Biochemist: The target is an excinuclease from Kurthia zopfii, possibly a single domain of it, and the binder is an antibody Fv, a heavy and a light variable domain. What kind of surface does the binder cover? Both sequences are numbered straight along each chain, with no antibody scheme.

Target: MNKRFKITKLDEQQNPTLTLEQCKEYFGTMPDFTYEDAFISKNKEGVTMTIKGDFFMWQIQDVSFPFRFFDGEIYVAVSHPIIMEKVQEIAGDLQAEFIEG

Starting binder, heavy then light: VH: QVQLQQWGAGLLKPSETLSLTCGVYGESLDYYFYSWVRQPPGKRLEWIGEIFSNGKTNYHPSLKSRVTISLDMSKNQFSLNLTSVTAADTAVYFCARGSYSFRSFLGPWGQGTLVTVSS VL: DIQMTQSPSFVSASVGDRVTITCRASQGVFNSLAWYQQKPGKAPKLVIYAVSNLQSGVPSRFSGSGSGTEFTLTISSLQPEDFATYYCQHHRRYSSFGQGTKLEIK

Here is the predicted structure of the unmutated complex.
Amino acid sequence: MNKRFKITKLDEQQNPTLTLEQCKEYFGTMPDFTYEDAFISKNKEGVTMTIKGDFFMWQIQDVSFPFRFFDGEIYVAVSHPIIMEKVQEIAGDLQAEFIEG
Amino acid sequence: QVQLQQWGAGLLKPSETLSLTCGVYGESLDYYFYSWVRQPPGKRLEWIGEIFSNGKTNYHPSLKSRVTISLDMSKNQFSLNLTSVTAADTAVYFCARGSYSFRSFLGPWGQGTLVTVSS
Amino acid sequence: DIQMTQSPSFVSASVGDRVTITCRASQGVFNSLAWYQQKPGKAPKLVIYAVSNLQSGVPSRFSGSGSGTEFTLTISSLQPEDFATYYCQHHRRYSSFGQGTKLEIK
């Protein structure tokens, strides 16, 4: 079962402050990421599903891992330790925190 | 213990194509990207470009029109082709491994190959 | 195009000395900053990655610090094997190295 993490930067009123524009600027300097306005996945029956949203797709070989921007925060499912290392890198670069959940 | 070993011709004439290969021994290519870096005699290190495990490349803009980096997953090898060489391309060429996390941080490196372009 | 400028270009020092080398980027590079040691005729060797993380097998007398556009490498007590050329490197969209700092025995 994959753990879920979020990358968040809260102001003194506990409001998330990351913006989509900041994320596009940051991830745009990283050649292993591609921005997509939709995510294509398969459910348990193998049916292809399309989910609209703001996705920064981290590409490794033939696999892509979505880092989803939503409502001031970045969400990612961590299925491998290398993804957790990438979460730590991104959080540090953005001067943000990472939290399970 | 991962090791990188490189080979290819070290003496070229102007207008020829530089071709080097780097073999990766002791692990698979799955979780790494690979780079070529060169160093002209007595000068700084110059980053040439990189290739990711999915075949995507990223080249320094000053060399992009002449550079091709290729990956052969079945042989655990990657290569550098630099076309239309001149004396300015004389350098020691290094291959190097990078991690997908904390990018741009290179190690281990190949042993280096001096490539001389005659005048 | 992010240019990396190191200072000083040369350091003449004795065993036991403390040495600090500075690297400046023309634009912010986040924490995408590494330090390498290179001896004559050899490939570079990674010393510090992500500004301040010590690479495995590197002695604890090496340390790194900085943020944004200004970064330092410090060697707290020089040993004979530390005399080499040191390079900083950034990697955002592309990568580049500083011009190097040659550390020589006094």

Structural biologist: It covers a mixed surface. Helical residues Glu25, Tyr26 and Thr29 lie on one side, and a longer helical stretch supplies Ile82, Glu85, Lys86, Gln88, Glu89, Gly92 and Asp93. Between them are strand residues such as Trp58, Gln59, Ile60 and Phe65, plus loop residues Met30, Pro31, Asp32, Gln61 and His80. So there is a greasy patch beside a strongly acidic helix. The heavy chain covers most of it, while the light chain sits near Tyr26, Thr29 and Asp93. Structures and binding effects alike are computed, from how a structure prediction model scores the interface; nothing here is measured.

Biochemist: Start with heavy Phe102, in the third heavy loop. It packs against the target's Glu89 and its backbone hydrogen-bonds there. Would heavy Phe102→Ser hurt how this binder sticks to the target?

Structural biologist: Yes, it's predicted to hurt badly, so the parent sequence stays as it is. The model finds no reliable placement for the candidate, so there are no new contacts to read. A likely factor is size: serine is small and polar, and can't replace the broad phenyl ring.

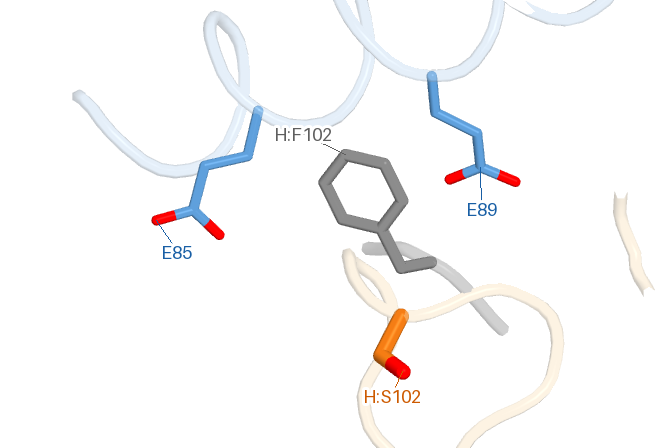
Heavy Phe102→Ser beside the target's Glu85 and Glu89, with the old side chain in gray, the new one in orange and the target in blue. These views use one predicted model apiece and draw its polar contacts as dashes; the discussion ignores those that don't recur across predictions.

Biochemist: Next is a pair. Heavy Ser101's side chain hydrogen-bonds to the target's Glu85 and to the backbone of Ile82, and light Arg92 packs on Thr29. Relative to the parent sequence, would heavy Ser101→Leu/light Arg92→Tyr be expected to raise or lower binding?

Structural biologist: Lower it, most likely, and by a wide margin, so neither replacement is kept. Again the predicted complex is too uncertain to give contacts. Leucine's side chain can't hydrogen-bond, which may matter at 101, but the pair doesn't show which replacement does the damage.

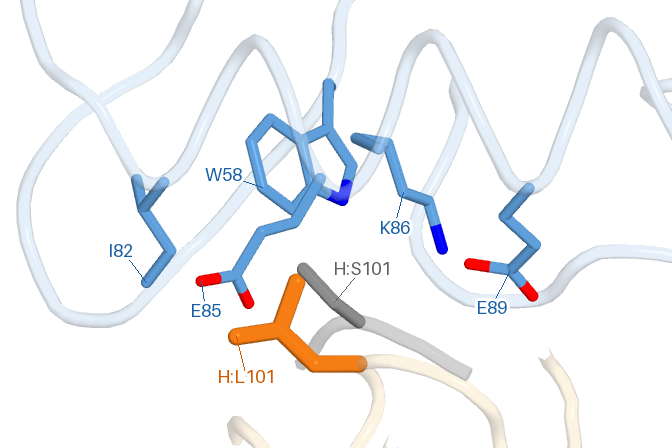
Heavy Ser101→Leu near the target's Trp58, Ile82, Glu85, Lys86 and Glu89.

Biochemist: I'm planning to introduce heavy Tyr100→Ala/light Asn31→Asp. The tyrosine packs on the target's Trp58 and Ile60, with a backbone hydrogen bond to Lys86; the asparagine's backbone hydrogen-bonds to Asp93. What happens to binding?

Structural biologist: Binding is predicted to decrease sharply, and the parent sequence stands. No trustworthy interface emerges for this candidate either. Alanine gives up most of tyrosine's bulk, and aspartate brings a negative charge towards the target's Asp93. Either could plausibly contribute; the pair can't separate them.

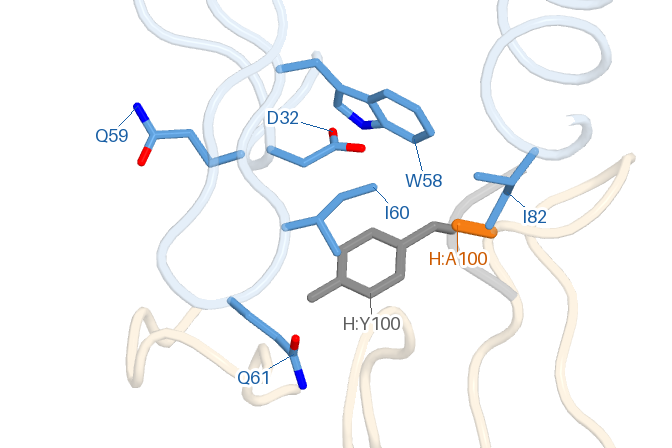
Heavy Tyr100→Ala, laid onto the earlier design's pose, near the target's Asp32, Trp58, Gln59, Ile60, Gln61 and Ile82.

Biochemist: Back to heavy Phe102, with its packing and backbone hydrogen bond at the target's Glu89. Would it be possible for you to tell me how binding shifts, if at all, with the heavy Phe102→Tyr variant?

Structural biologist: It shifts downward in the predictions, clearly though less drastically than with serine, so phenylalanine stays. Tyrosine still packs on Glu89, but the backbone hydrogen bonds from heavy 102 and 103 to that residue disappear. Heavy Ser101 also loses its packing on Glu85, and light Arg92 its packing on Thr29. The ring is retained, so the added polar hydroxyl is the likely source of trouble.

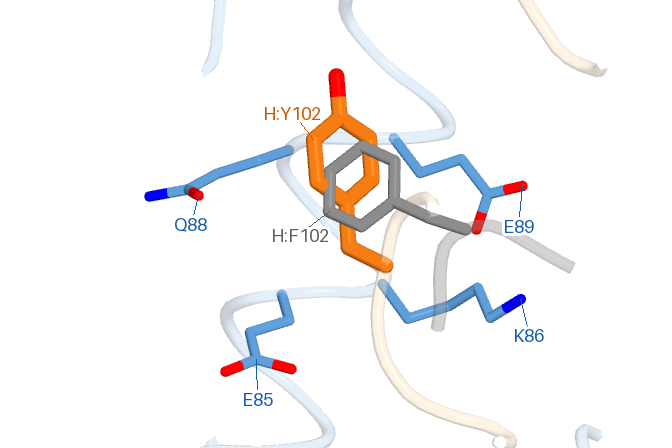
Heavy Phe102→Tyr near the target's Glu85, Lys86, Gln88 and Glu89.

Biochemist: Now the first heavy loop, where heavy Tyr31 packs on the target's His80 and Ile82. Would heavy Tyr31→Trp hurt how this binder sticks to the target?

Structural biologist: No, it should help, actually. It is a plain predicted gain, and tryptophan joins the parent sequence. The new side chain keeps His80 and Ile82 and adds Ile60 and Gln61, while light Arg92 loses its packing on Thr29. The likely reason is that tryptophan's larger aromatic surface covers more of this greasy patch.

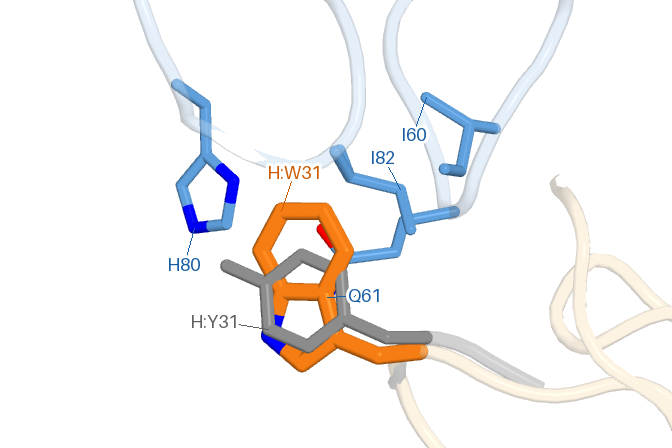
Heavy Tyr31→Trp near the target's Ile60, Gln61, His80 and Ile82.

Biochemist: With that in place, heavy Tyr100 still packs on the target's Trp58 and Ile60 and keeps its backbone bond to Lys86, while light Phe30 packs on Tyr26 and Asp93. Relative to the parent sequence, would heavy Tyr100→Leu/light Phe30→Tyr be expected to raise or lower binding?

Structural biologist: Raise it, most likely, and both replacements are carried forward. Leucine lets go of Trp58 but keeps Ile60 and the backbone bond; light Tyr30 keeps both of its neighbours. Elsewhere, heavy Asn54 gains a hydrogen bond to Gln59, heavy Arg103 one to the backbone of Thr29, and light Arg92 trades a salt bridge with Asp93 for one with Glu25. Light Arg93 loses its backbone pairing with Thr29. The direct contacts don't explain the gain, and credit can't be split between the two.

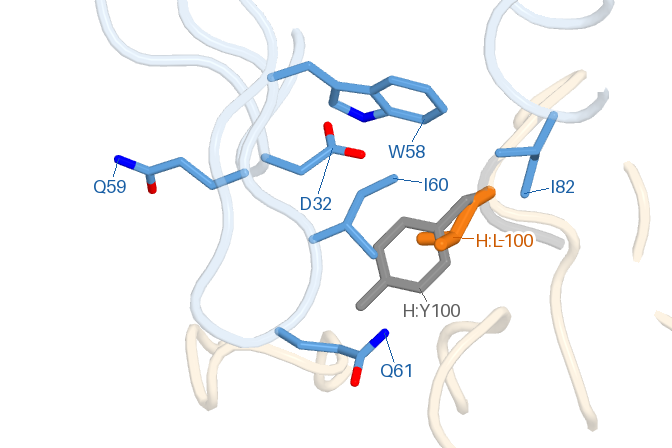
Heavy Tyr100→Leu near the target's Asp32, Trp58, Gln59, Ile60, Gln61 and Ile82.

Biochemist: I'm planning to introduce heavy Asp30→Leu/light Ser32→Lys. The aspartate makes only marginal contact with the target's Ile60 and Gln61, and the serine is just within reach of Asp93. What happens to binding?

Structural biologist: Binding is predicted to increase, and the parent sequence takes on both. Heavy Leu30 now packs firmly on Ile60 and Gln61. Light Lys32 packs on Met30 and Asp93 and forms salt bridges with Glu89 and Asp93. Light Arg93 also regains its backbone pairing with Thr29, though heavy Arg103 loses its contacts with Thr29 and Met30. A greasy side chain near isoleucine and a positive one among acids both make sense, but their shares remain unknown.

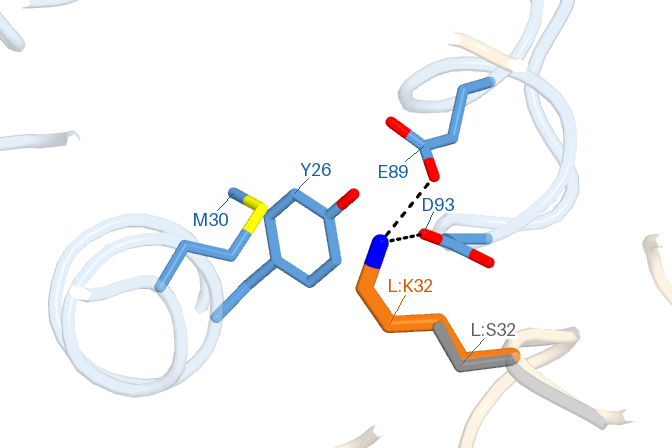
Light Ser32→Lys near the target's Tyr26, Met30, Glu89 and Asp93.

Biochemist: In the third heavy loop, heavy Ser99 only grazes the target's Ile82, whereas heavy Ser101 packs on Ile82 and Glu85 and hydrogen-bonds to Glu85. Would it be possible for you to tell me how binding shifts, if at all, with heavy Ser99→Gly/Ser101→Glu?

Structural biologist: It shifts downward, by a large predicted amount, so both serines remain. The model can't place this candidate with any confidence. Glutamate at 101 would put a negative charge next to the target's Glu85, a probable source of repulsion, though the glycine may contribute too.

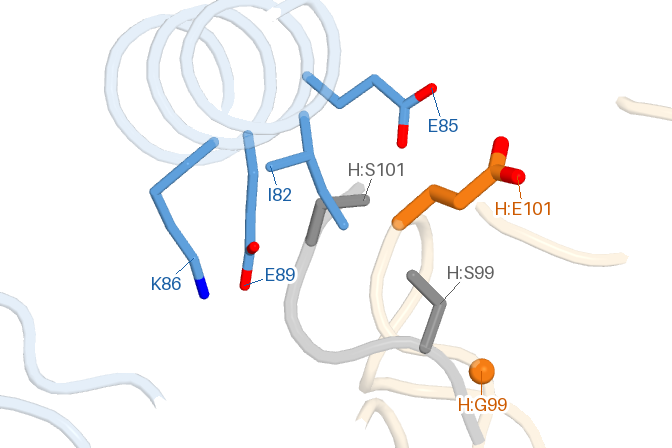
Heavy Ser99→Gly/Ser101→Glu near the target's Ile82, Glu85, Lys86 and Glu89.

Biochemist: Consider tyrosine again at two positions. Heavy Trp31 now packs on the target's Ile60, Phe65, His80 and Ile82; heavy Leu100 packs on Ile60, with its backbone bonded to Lys86. Would heavy Trp31→Tyr/Leu100→Tyr hurt how this binder sticks to the target?

Structural biologist: Yes, it's predicted to hurt, and the parent sequence is unchanged. Tyr31 keeps only Ile82, while Tyr100 regains Trp58 and holds on to Ile60 and the backbone bond. Shrinking the aromatic surface at 31 is a likely contributor, in line with the earlier single replacement there. What Tyr100 does by itself stays open.

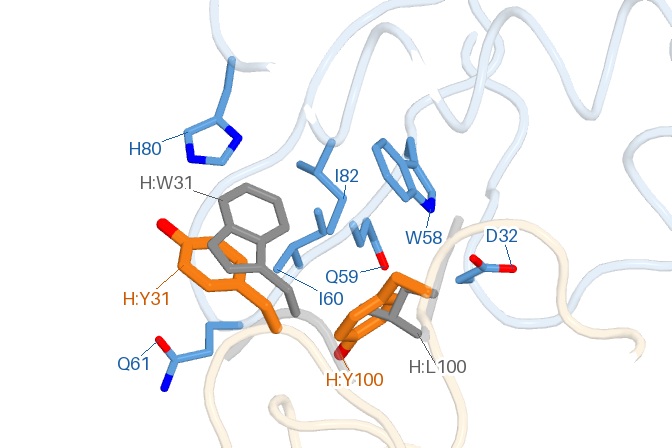
Heavy Trp31→Tyr/Leu100→Tyr near the target's Asp32, Trp58, Gln59, Ile60, Gln61, His80 and Ile82.

Biochemist: Take the same Leu100, on the target's Ile60 and Lys86, together with heavy Ser101, on Ile82 and Glu85. Relative to the parent sequence, would heavy Leu100→Trp/Ser101→Leu be expected to raise or lower binding?

Structural biologist: Lower it, most likely, and severely; neither is adopted. Trp100 swings its contact to Asp32, losing Ile60 and the backbone bond to Lys86, and Leu101 finds no stable partner. Heavy Trp31, Phe52 and Ser53 each lose a contact as well. Tryptophan may simply be too large for the spot leucine fills, and leucine at 101 again can't hydrogen-bond.

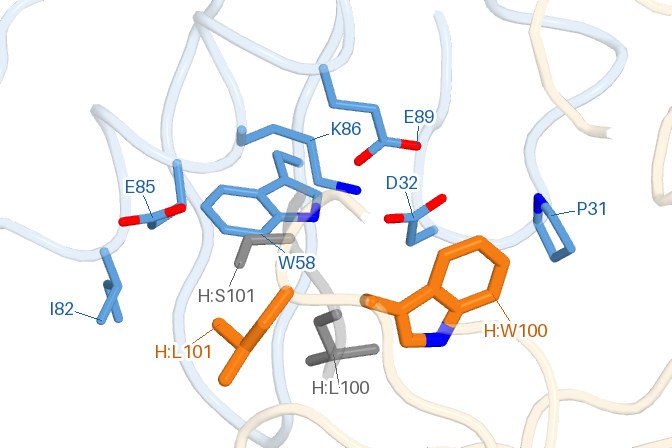
Heavy Leu100→Trp/Ser101→Leu near the target's Pro31, Asp32, Trp58, Ile82, Glu85, Lys86 and Glu89.

Biochemist: I'm planning to introduce heavy Ser53→Tyr/light Arg93→Leu. The serine's side chain hydrogen-bonds to the backbone of the target's Gln61; the arginine packs on Thr29 and pairs with it backbone to backbone. What happens to binding?

Structural biologist: Binding is predicted to decrease, so both originals stay. Tyr53 packs on Gln61 without the hydrogen bond, and Leu93 still packs on Thr29 without the backbone pairing. Losing those two polar links probably outweighs the added bulk, but the pair leaves the blame shared.

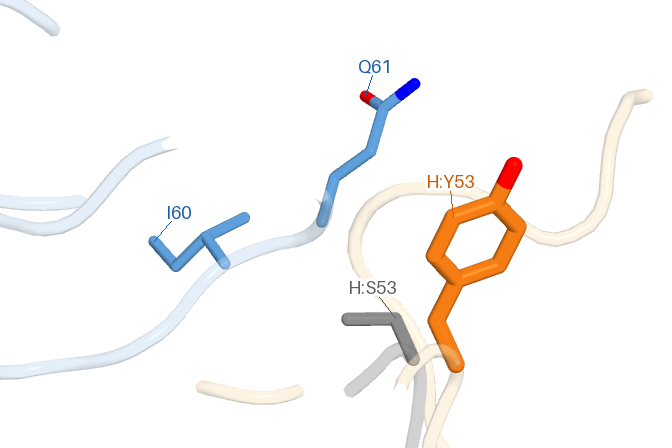
Heavy Ser53→Tyr near the target's Ile60 and Gln61.

Biochemist: Heavy Ser101 holds the target's Ile82 and Glu85, and light Asn31 hydrogen-bonds to Asp93 through its backbone and to the backbone of Gly92 through its side chain. Would it be possible for you to tell me how binding shifts, if at all, with heavy Ser101→Asn/light Asn31→Glu?

Structural biologist: It shifts downward in the predictions, and neither replacement is kept. Asn101 actually looks well connected, with hydrogen bonds to Glu85 and the backbone of Ile82. Light Glu31 keeps the backbone bond to Asp93 but loses the side-chain bond to Gly92 and sets a negative charge near Asp93. That like-charge clash is the likelier culprit, though not an isolated one.

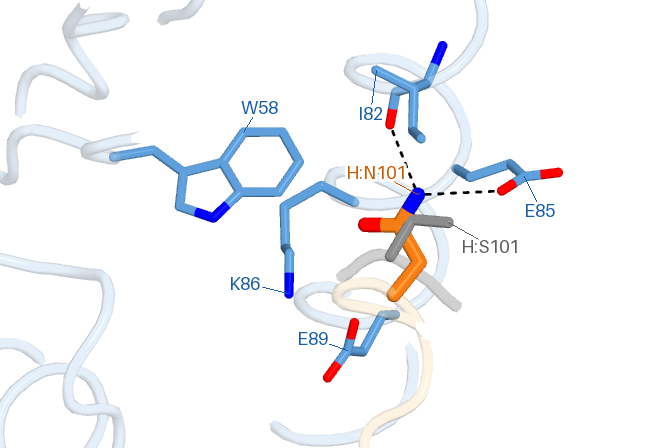
Heavy Ser101→Asn near the target's Trp58, Ile82, Glu85, Lys86 and Glu89.

Biochemist: In the second heavy loop, the side chain of heavy Lys56 hydrogen-bonds to the backbone of the target's Pro31. Would heavy Lys56→Leu hurt how this binder sticks to the target?

Structural biologist: No, likely no real effect, so lysine stays by default. Leucine packs on Pro31 instead, and heavy Arg103 picks up a salt bridge with Asp32. Greasy contact with proline probably makes up for the lost hydrogen bond.

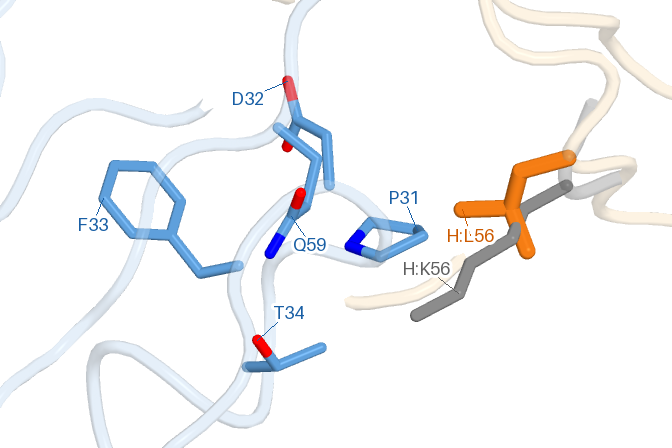
Heavy Lys56→Leu near the target's Pro31, Asp32, Phe33, Thr34 and Gln59.

Biochemist: Heavy Phe102 now packs on the target's Glu85, Gln88 and Glu89, and light Tyr30 on Tyr26 and Asp93. Relative to the parent sequence, would heavy Phe102→Thr/light Tyr30→Met be expected to raise or lower binding?

Structural biologist: Lower it, most likely, and heavily; the parent sequence holds. Thr102 is left with a faint touch on Glu89, and light Met30 keeps Asp93 but not Tyr26. Light Asn31 also loses its bonds to Gly92 and Asp93. Both positions give up an aromatic ring, a reasonable explanation that doesn't say which loss costs more.

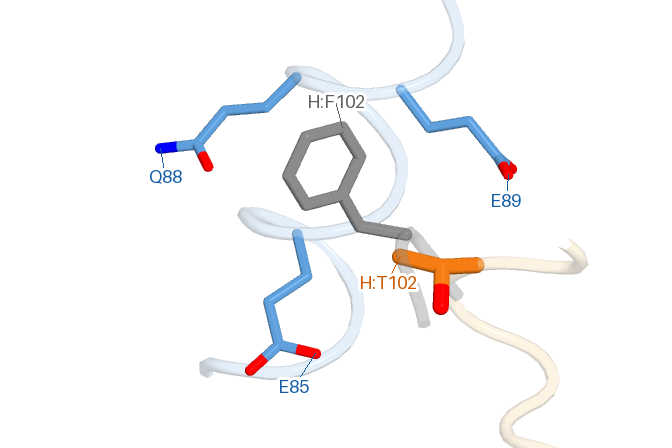
Heavy Phe102→Thr near the target's Glu85, Gln88 and Glu89.

Biochemist: I'm planning to introduce heavy Leu100→Met/Phe102→Leu. Leu100 sits on the target's Ile60 with its backbone bonded to Lys86, and Phe102 covers Glu85, Gln88 and Glu89. What happens to binding?

Structural biologist: Binding stays put, as far as the predictions can tell, and the parent sequence is kept. Met100 moves its packing to Asp32 but retains the backbone bond; Leu102 keeps only Glu89. Both newcomers are still sizeable and greasy, which may be why the pair is tolerated.

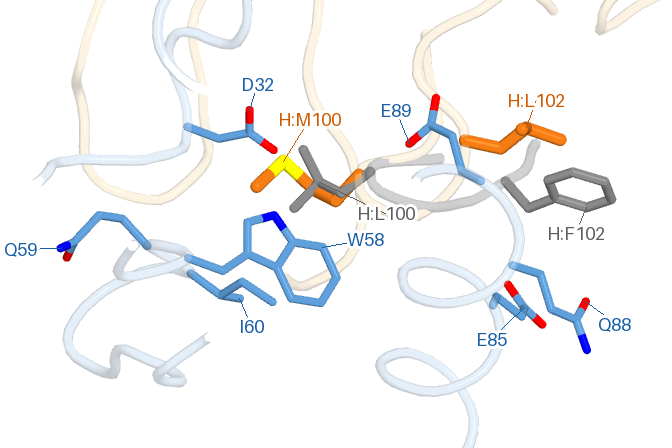
Heavy Leu100→Met/Phe102→Leu near the target's Asp32, Trp58, Gln59, Ile60, Glu85, Gln88 and Glu89.

Biochemist: Light Tyr30 packs on the target's Tyr26 and Asp93. Would it be possible for you to tell me how binding shifts, if at all, with the light Tyr30→Lys variant?

Structural biologist: It shifts downward, and the predicted loss is large, so tyrosine remains. The model offers no dependable pose to inspect. Lysine's charge should suit Asp93, but it has no aromatic ring to set against Tyr26, and that is probably the greater need here.

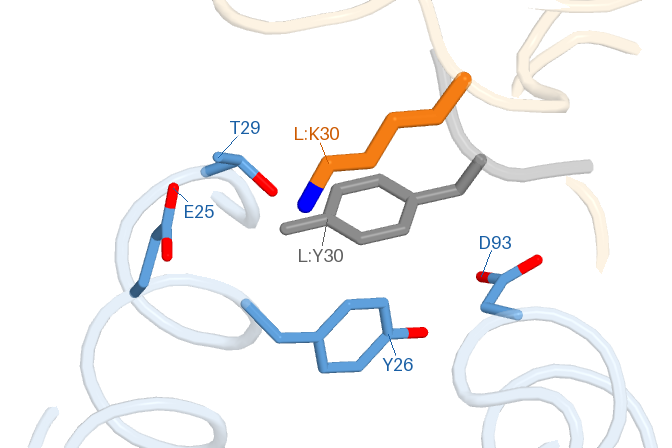
Light Tyr30→Lys near the target's Glu25, Tyr26, Thr29 and Asp93.

Biochemist: Heavy Phe52 packs on the target's Pro31 and Asp32. Would heavy Phe52→Thr hurt how this binder sticks to the target?

Structural biologist: No, likely no real effect, and phenylalanine stays. Thr52 hardly meets Pro31, and heavy Ser53 loses its bond to Gln61, yet heavy Leu100 gains Asp32 and heavy Arg103 gains Met30. Those gains may offset the losses, so the phenyl ring seems to contribute little here.

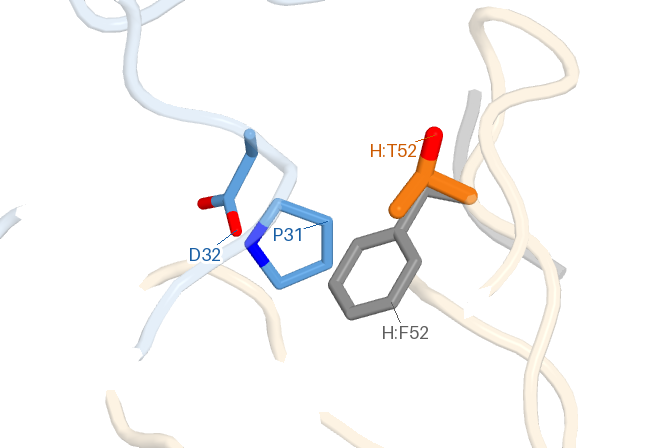
Heavy Phe52→Thr near the target's Pro31 and Asp32.

Biochemist: Which design comes out best overall, then?

Structural biologist: The parent sequence carrying heavy Asp30→Leu/Tyr31→Trp/Tyr100→Leu and light Phe30→Tyr/Ser32→Lys. It is predicted to bind far better than the starting design, with a confidently modelled interface, though whether it really binds is unknown.

Best design, heavy then light: VH: QVQLQQWGAGLLKPSETLSLTCGVYGESLLWYFYSWVRQPPGKRLEWIGEIFSNGKTNYHPSLKSRVTISLDMSKNQFSLNLTSVTAADTAVYFCARGSLSFRSFLGPWGQGTLVTVSS VL: DIQMTQSPSFVSASVGDRVTITCRASQGVYNKLAWYQQKPGKAPKLVIYAVSNLQSGVPSRFSGSGSGTEFTLTISSLQPEDFATYYCQHHRRYSSFGQGTKLEIK

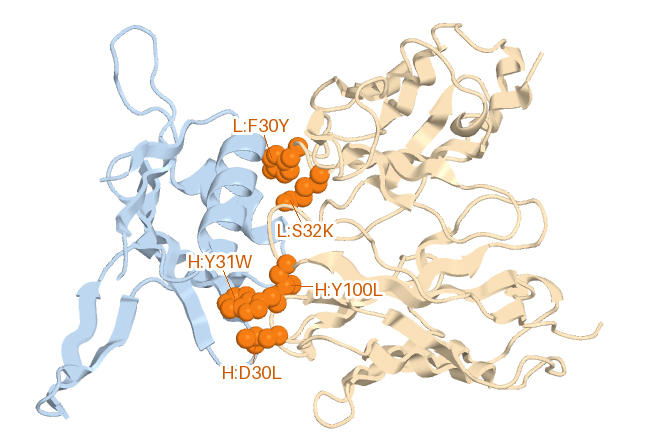
The whole final complex, with the target in pale blue, the binder in pale orange and the side chains that differ from the start as orange spheres.

Biochemist: So what does this target want from a binder?

Structural biologist: The predictions favor a broad aromatic side chain at heavy 31, ideally tryptophan, over Ile60, His80 and Ile82. Leucine at heavy 30 probably extends that greasy cover. Heavy 100 seems to suit a mid-sized greasy residue: leucine or methionine does well, while alanine and tryptophan appear only in poor pairs. Heavy 102 needs greasy bulk. Phenylalanine is the safest choice and leucine is tolerated in a pair, but serine is very poor and tyrosine also costs binding.

Biochemist: And the polar and charged positions?

Structural biologist: Keep the small, hydrogen-bonding serine at heavy 101; leucine and glutamate there appear only in candidates that fail badly, though always with a partner replacement. On the light chain, position 30 wants an aromatic ring beside Tyr26, and lysine at 32 is a sensible match for Glu89 and Asp93. Avoid acids at light 31, since both aspartate and glutamate sit in weakened pairs near Asp93. Heavy 53 and light 93 are best left alone, on thinner evidence. Heavy 52 and 56 look forgiving, so they are the places to change for other reasons.